The problem with this site was that it asked for two kinds of chemistry at once. The target was the sulfate transporter from Salmonella enterica, or possibly one domain of it.

Target sequence: MTPQLTWTREAGTLMLAGELDQDVLTPLWDARVEAMTGVTRIDLSQISRVDTGGLALLAHLVNQAKKTGQCRVAVWR

On one side, L55, L58 and A59 offered a greasy helical patch. On the other, V75 and W76 lay on a strand whose backbone could still form hydrogen bonds. Between and around them ran loops carrying the basic residues R49, R72 and R77. A binder had to cover the grease without stranding polar groups or crowding positive charges.

The binder was a nanobody, numbered here sequentially along its chain.

Starting design: QVQLVESGGALVQPGGSLRLSCAASGFTSPILMARWYRQAPGKEREWVAGMLIGLDEISYEDSVKGRFTISRDDARNTVYLQMNSLKPEDTAVYYCNVNNGGNYWGQGTQVTVSS

Predicted structure:
Amino acid sequence: MTPQLTWTREAGTLMLAGELDQDVLTPLWDARVEAMTGVTRIDLSQISRVDTGGLALLAHLVNQAKKTGQCRVAVWR
Amino acid sequence: QVQLVESGGALVQPGGSLRLSCAASGFTSPILMARWYRQAPGKEREWVAGMLIGLDEISYEDSVKGRFTISRDDARNTVYLQMNSLKPEDTAVYYCNVNNGGNYWGQGTQVTVSS
């Protein structure tokens, strides 16, 4: 079974892929501290759709990074 | 019935300006993300600009940065792309993509920049 939300990290960018959806966000939520380590940018170019739960997760990740002075959200594609 | 309709495409001279509109009707939930793509003849569709509504995050492809501006009007449930200093390489069909929990595409509007 292929996960509907996946992520990778490259050179300070967190790359998200799939659907950023309340029903599939739990693995990223659970890994949020580790996933955001060293991240200054979030790439949404491979996200096909987003719902309110997914947006709330993004807002939390951005707020977490701003407390450390590290992250700005960028909409790439 | 949910619909996205792009409009505003036209033939313009280099250096000209156009404003594209993406009118959303039948949506029962707020728009959360809006993106503009374009596809030139014989090329793959490419991302132009995007907006994360609620986070106030806006981003642009490097080649249009400083020339194009994405915006929206909540009262009209419409997303815009203001295109200034147009160049022949901006010639393409422009597509609007909108997310409100669902994923929706318009049918496109033709922009032609030619002297």

In its first model, binder L32 in CDR1 lay against target V50, D51, T52 and L55. CDR2 supplied L52, against L44, L58 and V75, and L55, against the target's own L55 and A59. CDR3 ran beside R49 and V50, where the backbone of binder G101 hydrogen-bonded to both. Every structure and every ranking in this talk was computed from predicted interfaces; nothing was measured, and real binding remains unknown.

## Candidate 1: L52I and N99M

The substitutions were L52I in CDR2 and N99M in CDR3. The modelled interface improved, and both were carried forward. I52 kept L44 and exchanged L58 and V75 for L55 and W76. N99 had packed on R49 and V50 and hydrogen-bonded to the V50 backbone; M99 gave up that bond and reached S48 as well. Side-chain hydrogen bonds from R35 and S59 also disappeared, so the gain may have come from better greasy contact, though the pair was never separated.

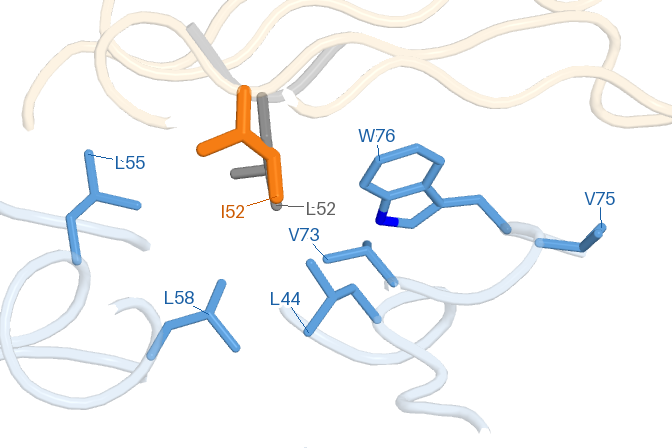
L52I, with the old side chain in gray, the new one in orange and target residues, including L44, L55 and W76, in blue. Throughout, dashed lines are the polar contacts of just the one model drawn; the text follows the consensus of the predictions, so the two can differ.

## Candidate 2: R35I and S59L

This candidate changed R35I in CDR1 and S59L in CDR2. It ranked far lower, and the current lead stayed. R35 had packed on target W76, while S59 only grazed the strand from V73 to W76. The variant gave no trustworthy placement, so its new contacts could not be read. Two polar side chains had become greasy together, which may have cost the complex its fit beside exposed backbone.

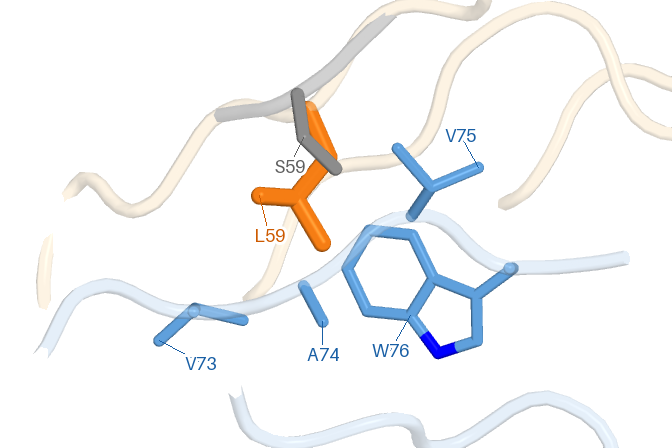
S59L laid onto the earlier design's pose, near target V73, A74, V75 and W76.

## Candidate 3: I52L and E57P

Here I52 returned to leucine, and E57, also in CDR2, became proline. The pair was predicted to be harmless: the ranking hardly moved, and the lead was kept. L52 packed on L55, L58 and V75. E57 had formed a salt bridge with target K66 and packed on V73; P57 merely brushed R72 and V73. S59 regained its hydrogen bond to the V75 backbone, and R35 packed on R77, which may have offset the lost salt bridge.

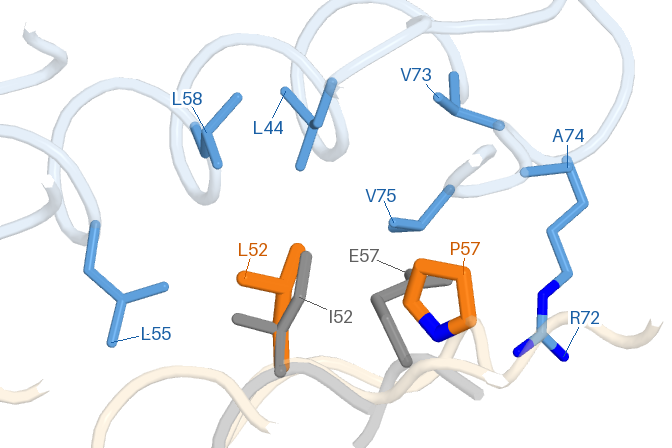
I52L and E57P, with target L55, L58, V73 and V75 among the residues drawn.

## Candidate 4: L32P and E57V

L32P altered CDR1 and E57V altered CDR2. Together they were predicted to destabilize the complex severely, and neither was kept. L32 had covered V50, D51, T52 and L55, and E57 had held K66. No reliable pose emerged to show what replaced those contacts. Proline's smaller, rigid side chain may have been a poor substitute for leucine, but valine also removed a charge, so the blame could not be assigned.

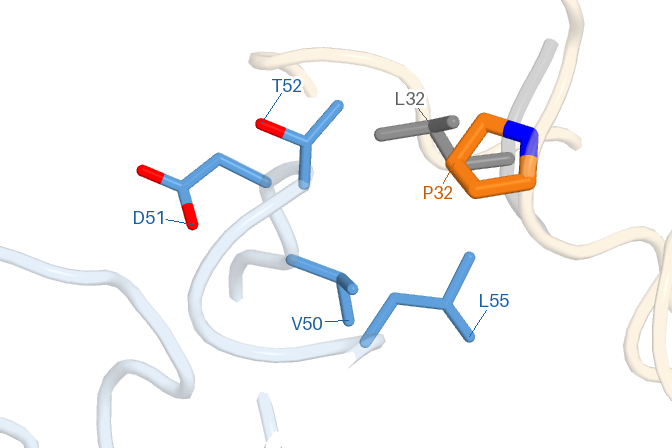
L32P beside target V50, D51, T52 and L55.

## Candidate 5: I52L and M99D

I52L came back, this time with M99D in CDR3. The modelled interface deteriorated sharply, and the lead was unchanged. M99 had packed on S48, R49 and V50, and I52 on L44, L55 and W76; the variant could not be placed with confidence. Since leucine at 52 had been tolerated in candidate 3, suspicion fell on aspartate, whose charge may have suited the greasy side of V50 badly.

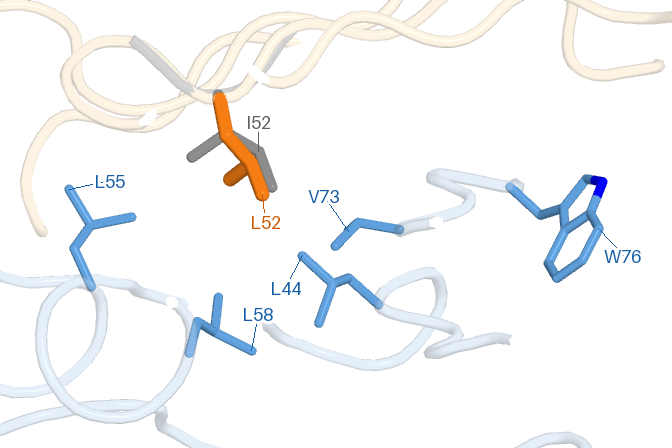
I52L, with target L44, L55, L58, V73 and W76.

## Candidate 6: G50M and N103Y

G50M enlarged a CDR2 position, and N103Y did the same in CDR3. The candidate ranked lower and was set aside. M50 packed on V75 and W76, where glycine had only grazed W76. Y103 packed on S48 but lost the asparagine side chain's hydrogen bond to the S48 backbone, and E57 came away from V73. That lost polar contact may have outweighed the extra packing.

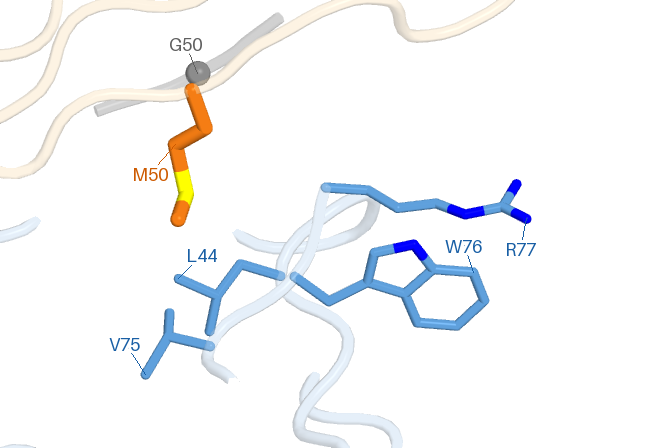
G50M, with target L44, V75, W76 and R77.

## Candidate 7: L32P and N103S

L32P was tried again, now beside N103S. The pair was predicted to be harmful, and the lead stood. P32 kept only a glancing touch on L55, having lost V50, D51 and T52. S103 skimmed S48 without the hydrogen bond N103 had made. I52 also lost L55, and E57 lost V73. Both new side chains were smaller, so the simplest inference was that they left surface uncovered.

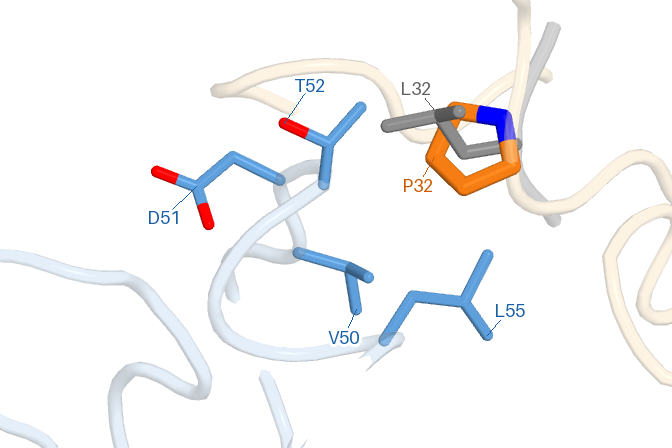
L32P, with target V50, D51, T52 and L55.

## Candidate 8: R35M and I52M

Two methionines went in, R35M in CDR1 and I52M in CDR2. The candidate ranked far lower, leaving the lead in place. R35 had packed on W76, and I52 on L44, L55 and W76, but the new arrangement could not be modelled confidently. Methionine is greasy and flexible; it removed the arginine's charge at 35 and the compact branched shape at 52, and either loss may have mattered.

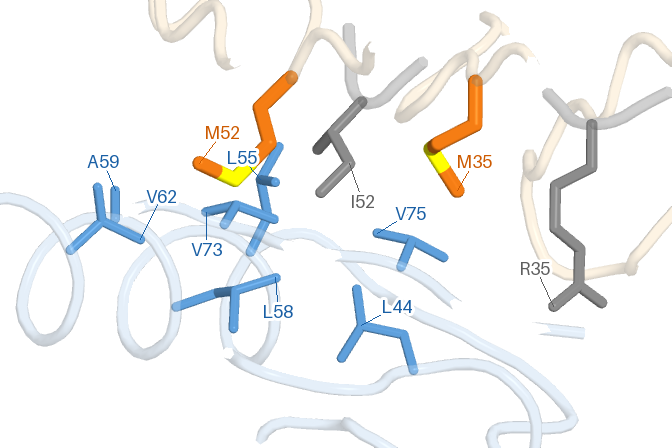
R35M and I52M, with target L44, L55, L58 and V75 among the residues drawn.

## Candidate 9: G50Y and G101E

G50Y brought a ring into CDR2, and G101E an acid into CDR3. The modelled interface improved, and both joined the lead. Y50 packed on V75, W76 and R77, and its side chain hydrogen-bonded to the A74 backbone. E101 preserved the backbone hydrogen bonds to R49 and V50. Y37, M99 and N100 also gained contacts. The tyrosine's broad aromatic surface probably suited W76, but the glutamate's share could not be isolated.

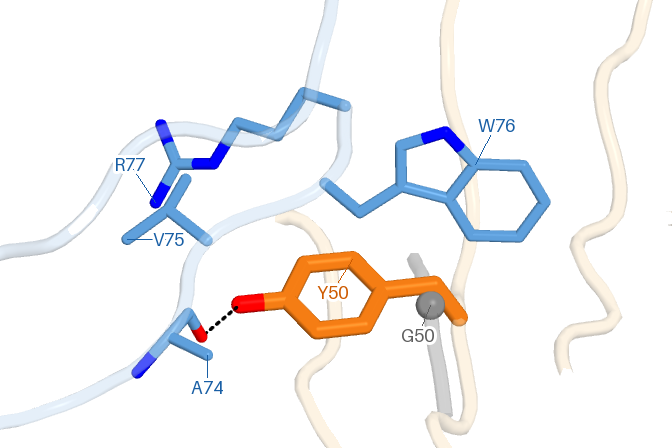
G50Y beside target A74, V75, W76 and R77.

## Candidate 10: E57D and N97R

E57D shortened an acid in CDR2, while N97R added a positive charge in CDR3. This was predicted to destabilize the complex strongly, and the lead held. In the new lead E57 packed on V73 and A74; D57 just reached A74. R97 did pack on W76, which N97 had only grazed. Y37 lost its hydrogen bond to the R77 backbone, and I52 lost L55. Extra positive charge near R77 may have been unwelcome.

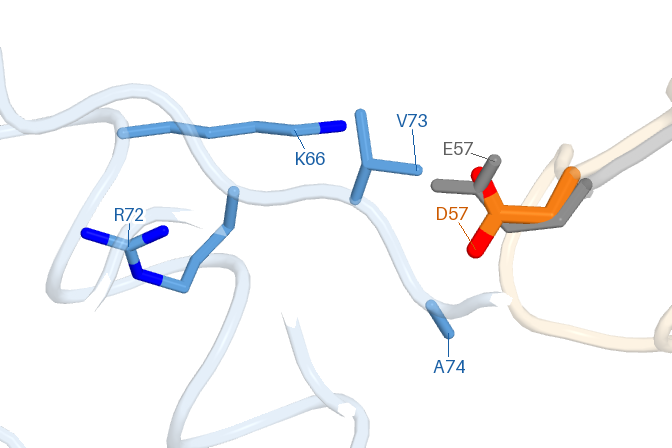
E57D, with target K66, R72, V73 and A74.

## Candidate 11: E57V and N97T

E57V was tested again, with N97T in CDR3. The ranking fell a long way, and the lead survived. E57's packing on V73 and A74 and N97's light touch on W76 were the contacts at stake, but no dependable pose showed what followed. Losing the acid near basic R72 was one possible cause. The modest starting contacts did not fully explain so large a drop.

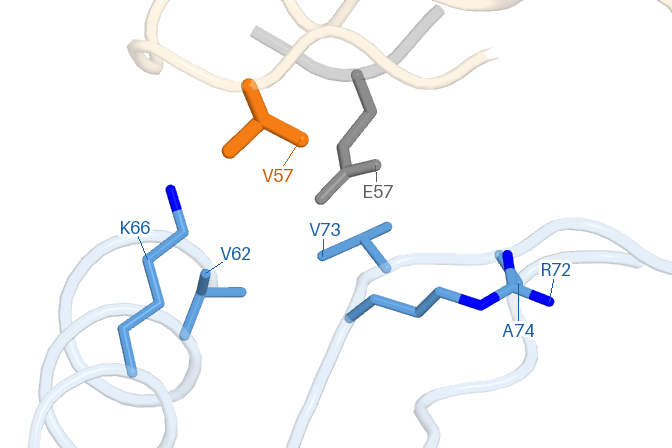
E57V, with target V62, K66, R72, V73 and A74.

## Candidate 12: I52L and E101G

I52L appeared once more, with E101G undoing an earlier change. The modelled interface deteriorated badly, and neither was adopted. I52 had packed on L55, A74 and W76, and the E101 backbone had bonded to R49 and V50. The variant's pose was too uncertain to compare. Removing an acid close to R49 may have hurt, though leucine at 52 could have fitted less well in this newer setting.

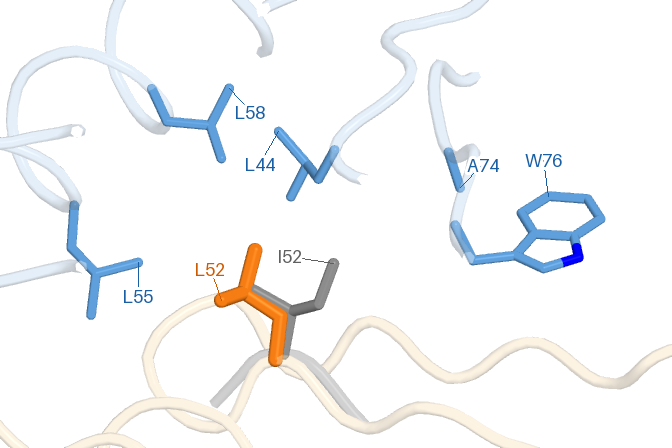
I52L, with target L44, L55, L58, A74 and W76.

## Candidate 13: E57Y and N103R

E57Y placed a ring in CDR2, and N103R a positive charge in CDR3. The candidate ranked lower, and the lead was retained. Y57 packed on V73 and A74, just as E57 had, and R103 packed on S48, which N103 had barely met. The contacts alone did not explain the loss; an arginine so close to target R49 may have introduced repulsion.

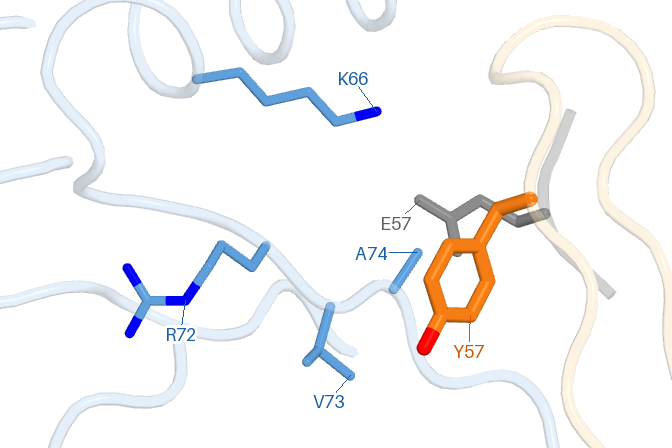
E57Y, with target K66, R72, V73 and A74.

## Candidate 14: Y50G and M99N

Y50G and M99N restored two starting residues. Together they were predicted to be harmful, and the lead kept Y50 and M99. G50 barely met W76, losing the tyrosine's packing and hydrogen bond. N99 gained side-chain hydrogen bonds to the S48 and V50 backbones but gave up packing on I47 and S48, and N100 lost its backbone bond to V50. The new polar contacts apparently did not repay the lost surface.

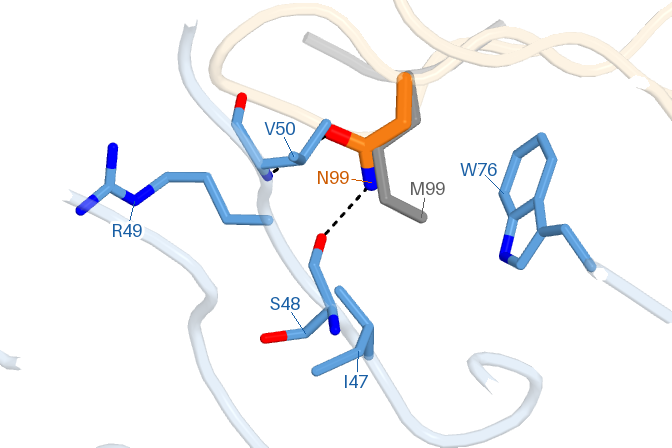
M99N beside target I47, S48, R49, V50 and W76.

## Candidate 15: L32H and Y50L

L32H changed CDR1, and Y50L changed CDR2. The modelled interface improved greatly, and both entered the lead. H32 held the same partners as leucine: V50, D51 and L55. L50 kept V75, W76 and R77 but lost the hydrogen bond to A74. Elsewhere, R35 bonded to the L44 backbone, W47 packed on W76 and I52 on L58. Leucine may have suited this greasy strand without a hydroxyl to satisfy, though histidine could have contributed.

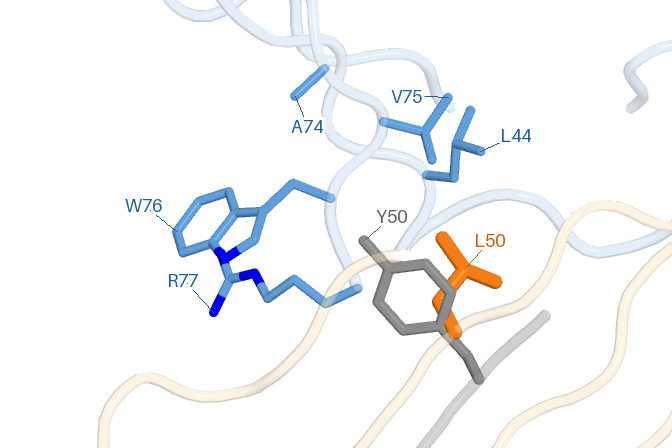
Y50L, with target L44, A74, V75, W76 and R77.

## Candidate 16: L50Y and I58Y

L50Y reinstated tyrosine, and I58Y added another in CDR2. The pair ranked far lower and was not carried forward. L50 had packed on V75, W76 and R77, while I58 had only skimmed V75. No credible pose was recovered. Tyrosine at 50 had served an earlier lead, so crowding from two bulky rings was a reasonable suspicion, not a demonstrated cause.

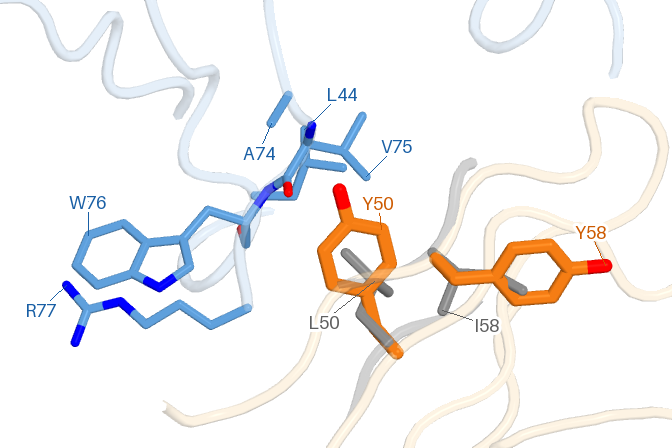
L50Y and I58Y laid onto the earlier design's pose, near target L44, A74, V75, W76 and R77.

## What the site wanted

The lead from candidate 15 finished as the overall best, predicted to be far stronger than the start. It carried L32H, G50L, L52I, N99M and G101E.

Final design: QVQLVESGGALVQPGGSLRLSCAASGFTSPIHMARWYRQAPGKEREWVALMIIGLDEISYEDSVKGRFTISRDDARNTVYLQMNSLKPEDTAVYYCNVMNEGNYWGQGTQVTVSS

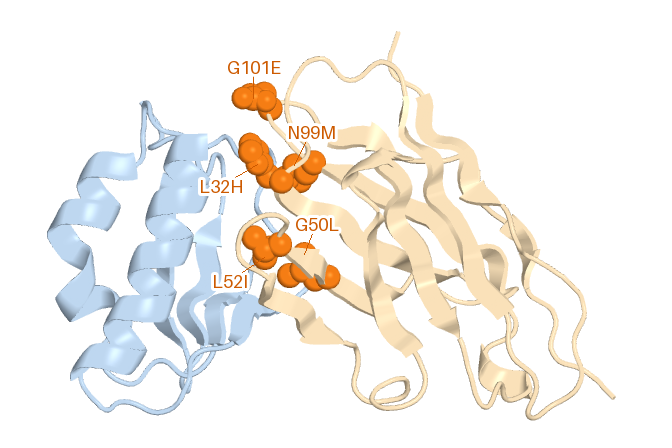
The whole final complex, with the target in pale blue, the binder in pale orange and the side chains that differ from the start as orange spheres.

The predictions favored a greasy side chain at binder 50, against V75 and W76. Leucine appeared in the best design and tyrosine in an earlier lead, but methionine lost alongside N103Y, so bulk alone was not enough. At 99, methionine beside I47 and V50 was favored over asparagine or aspartate, always with a second change present. Position 52 wanted a branched greasy residue facing L58 and V75; leucine was tolerated once, and its later failures came with other edits.

At 32, histidine or leucine covered V50, D51 and L55, whereas proline failed in both pairings. R35 and S59 were best left polar, since both hydrogen-bonded to target backbone in the final model and their greasy replacements failed, though never alone. E101 suited the neighborhood of R49, and its backbone, with that of N100, held the loop at V50. W47 and binder L55 were never varied, but they covered W76 and the helical patch.

Keeping E57 was the cautious choice: only proline matched it, and the reason stayed unclear. Added arginines at 97 and 103 were best avoided near R77 and R49, as was exchanging N103 for tyrosine or serine, although each of those verdicts came from a pair.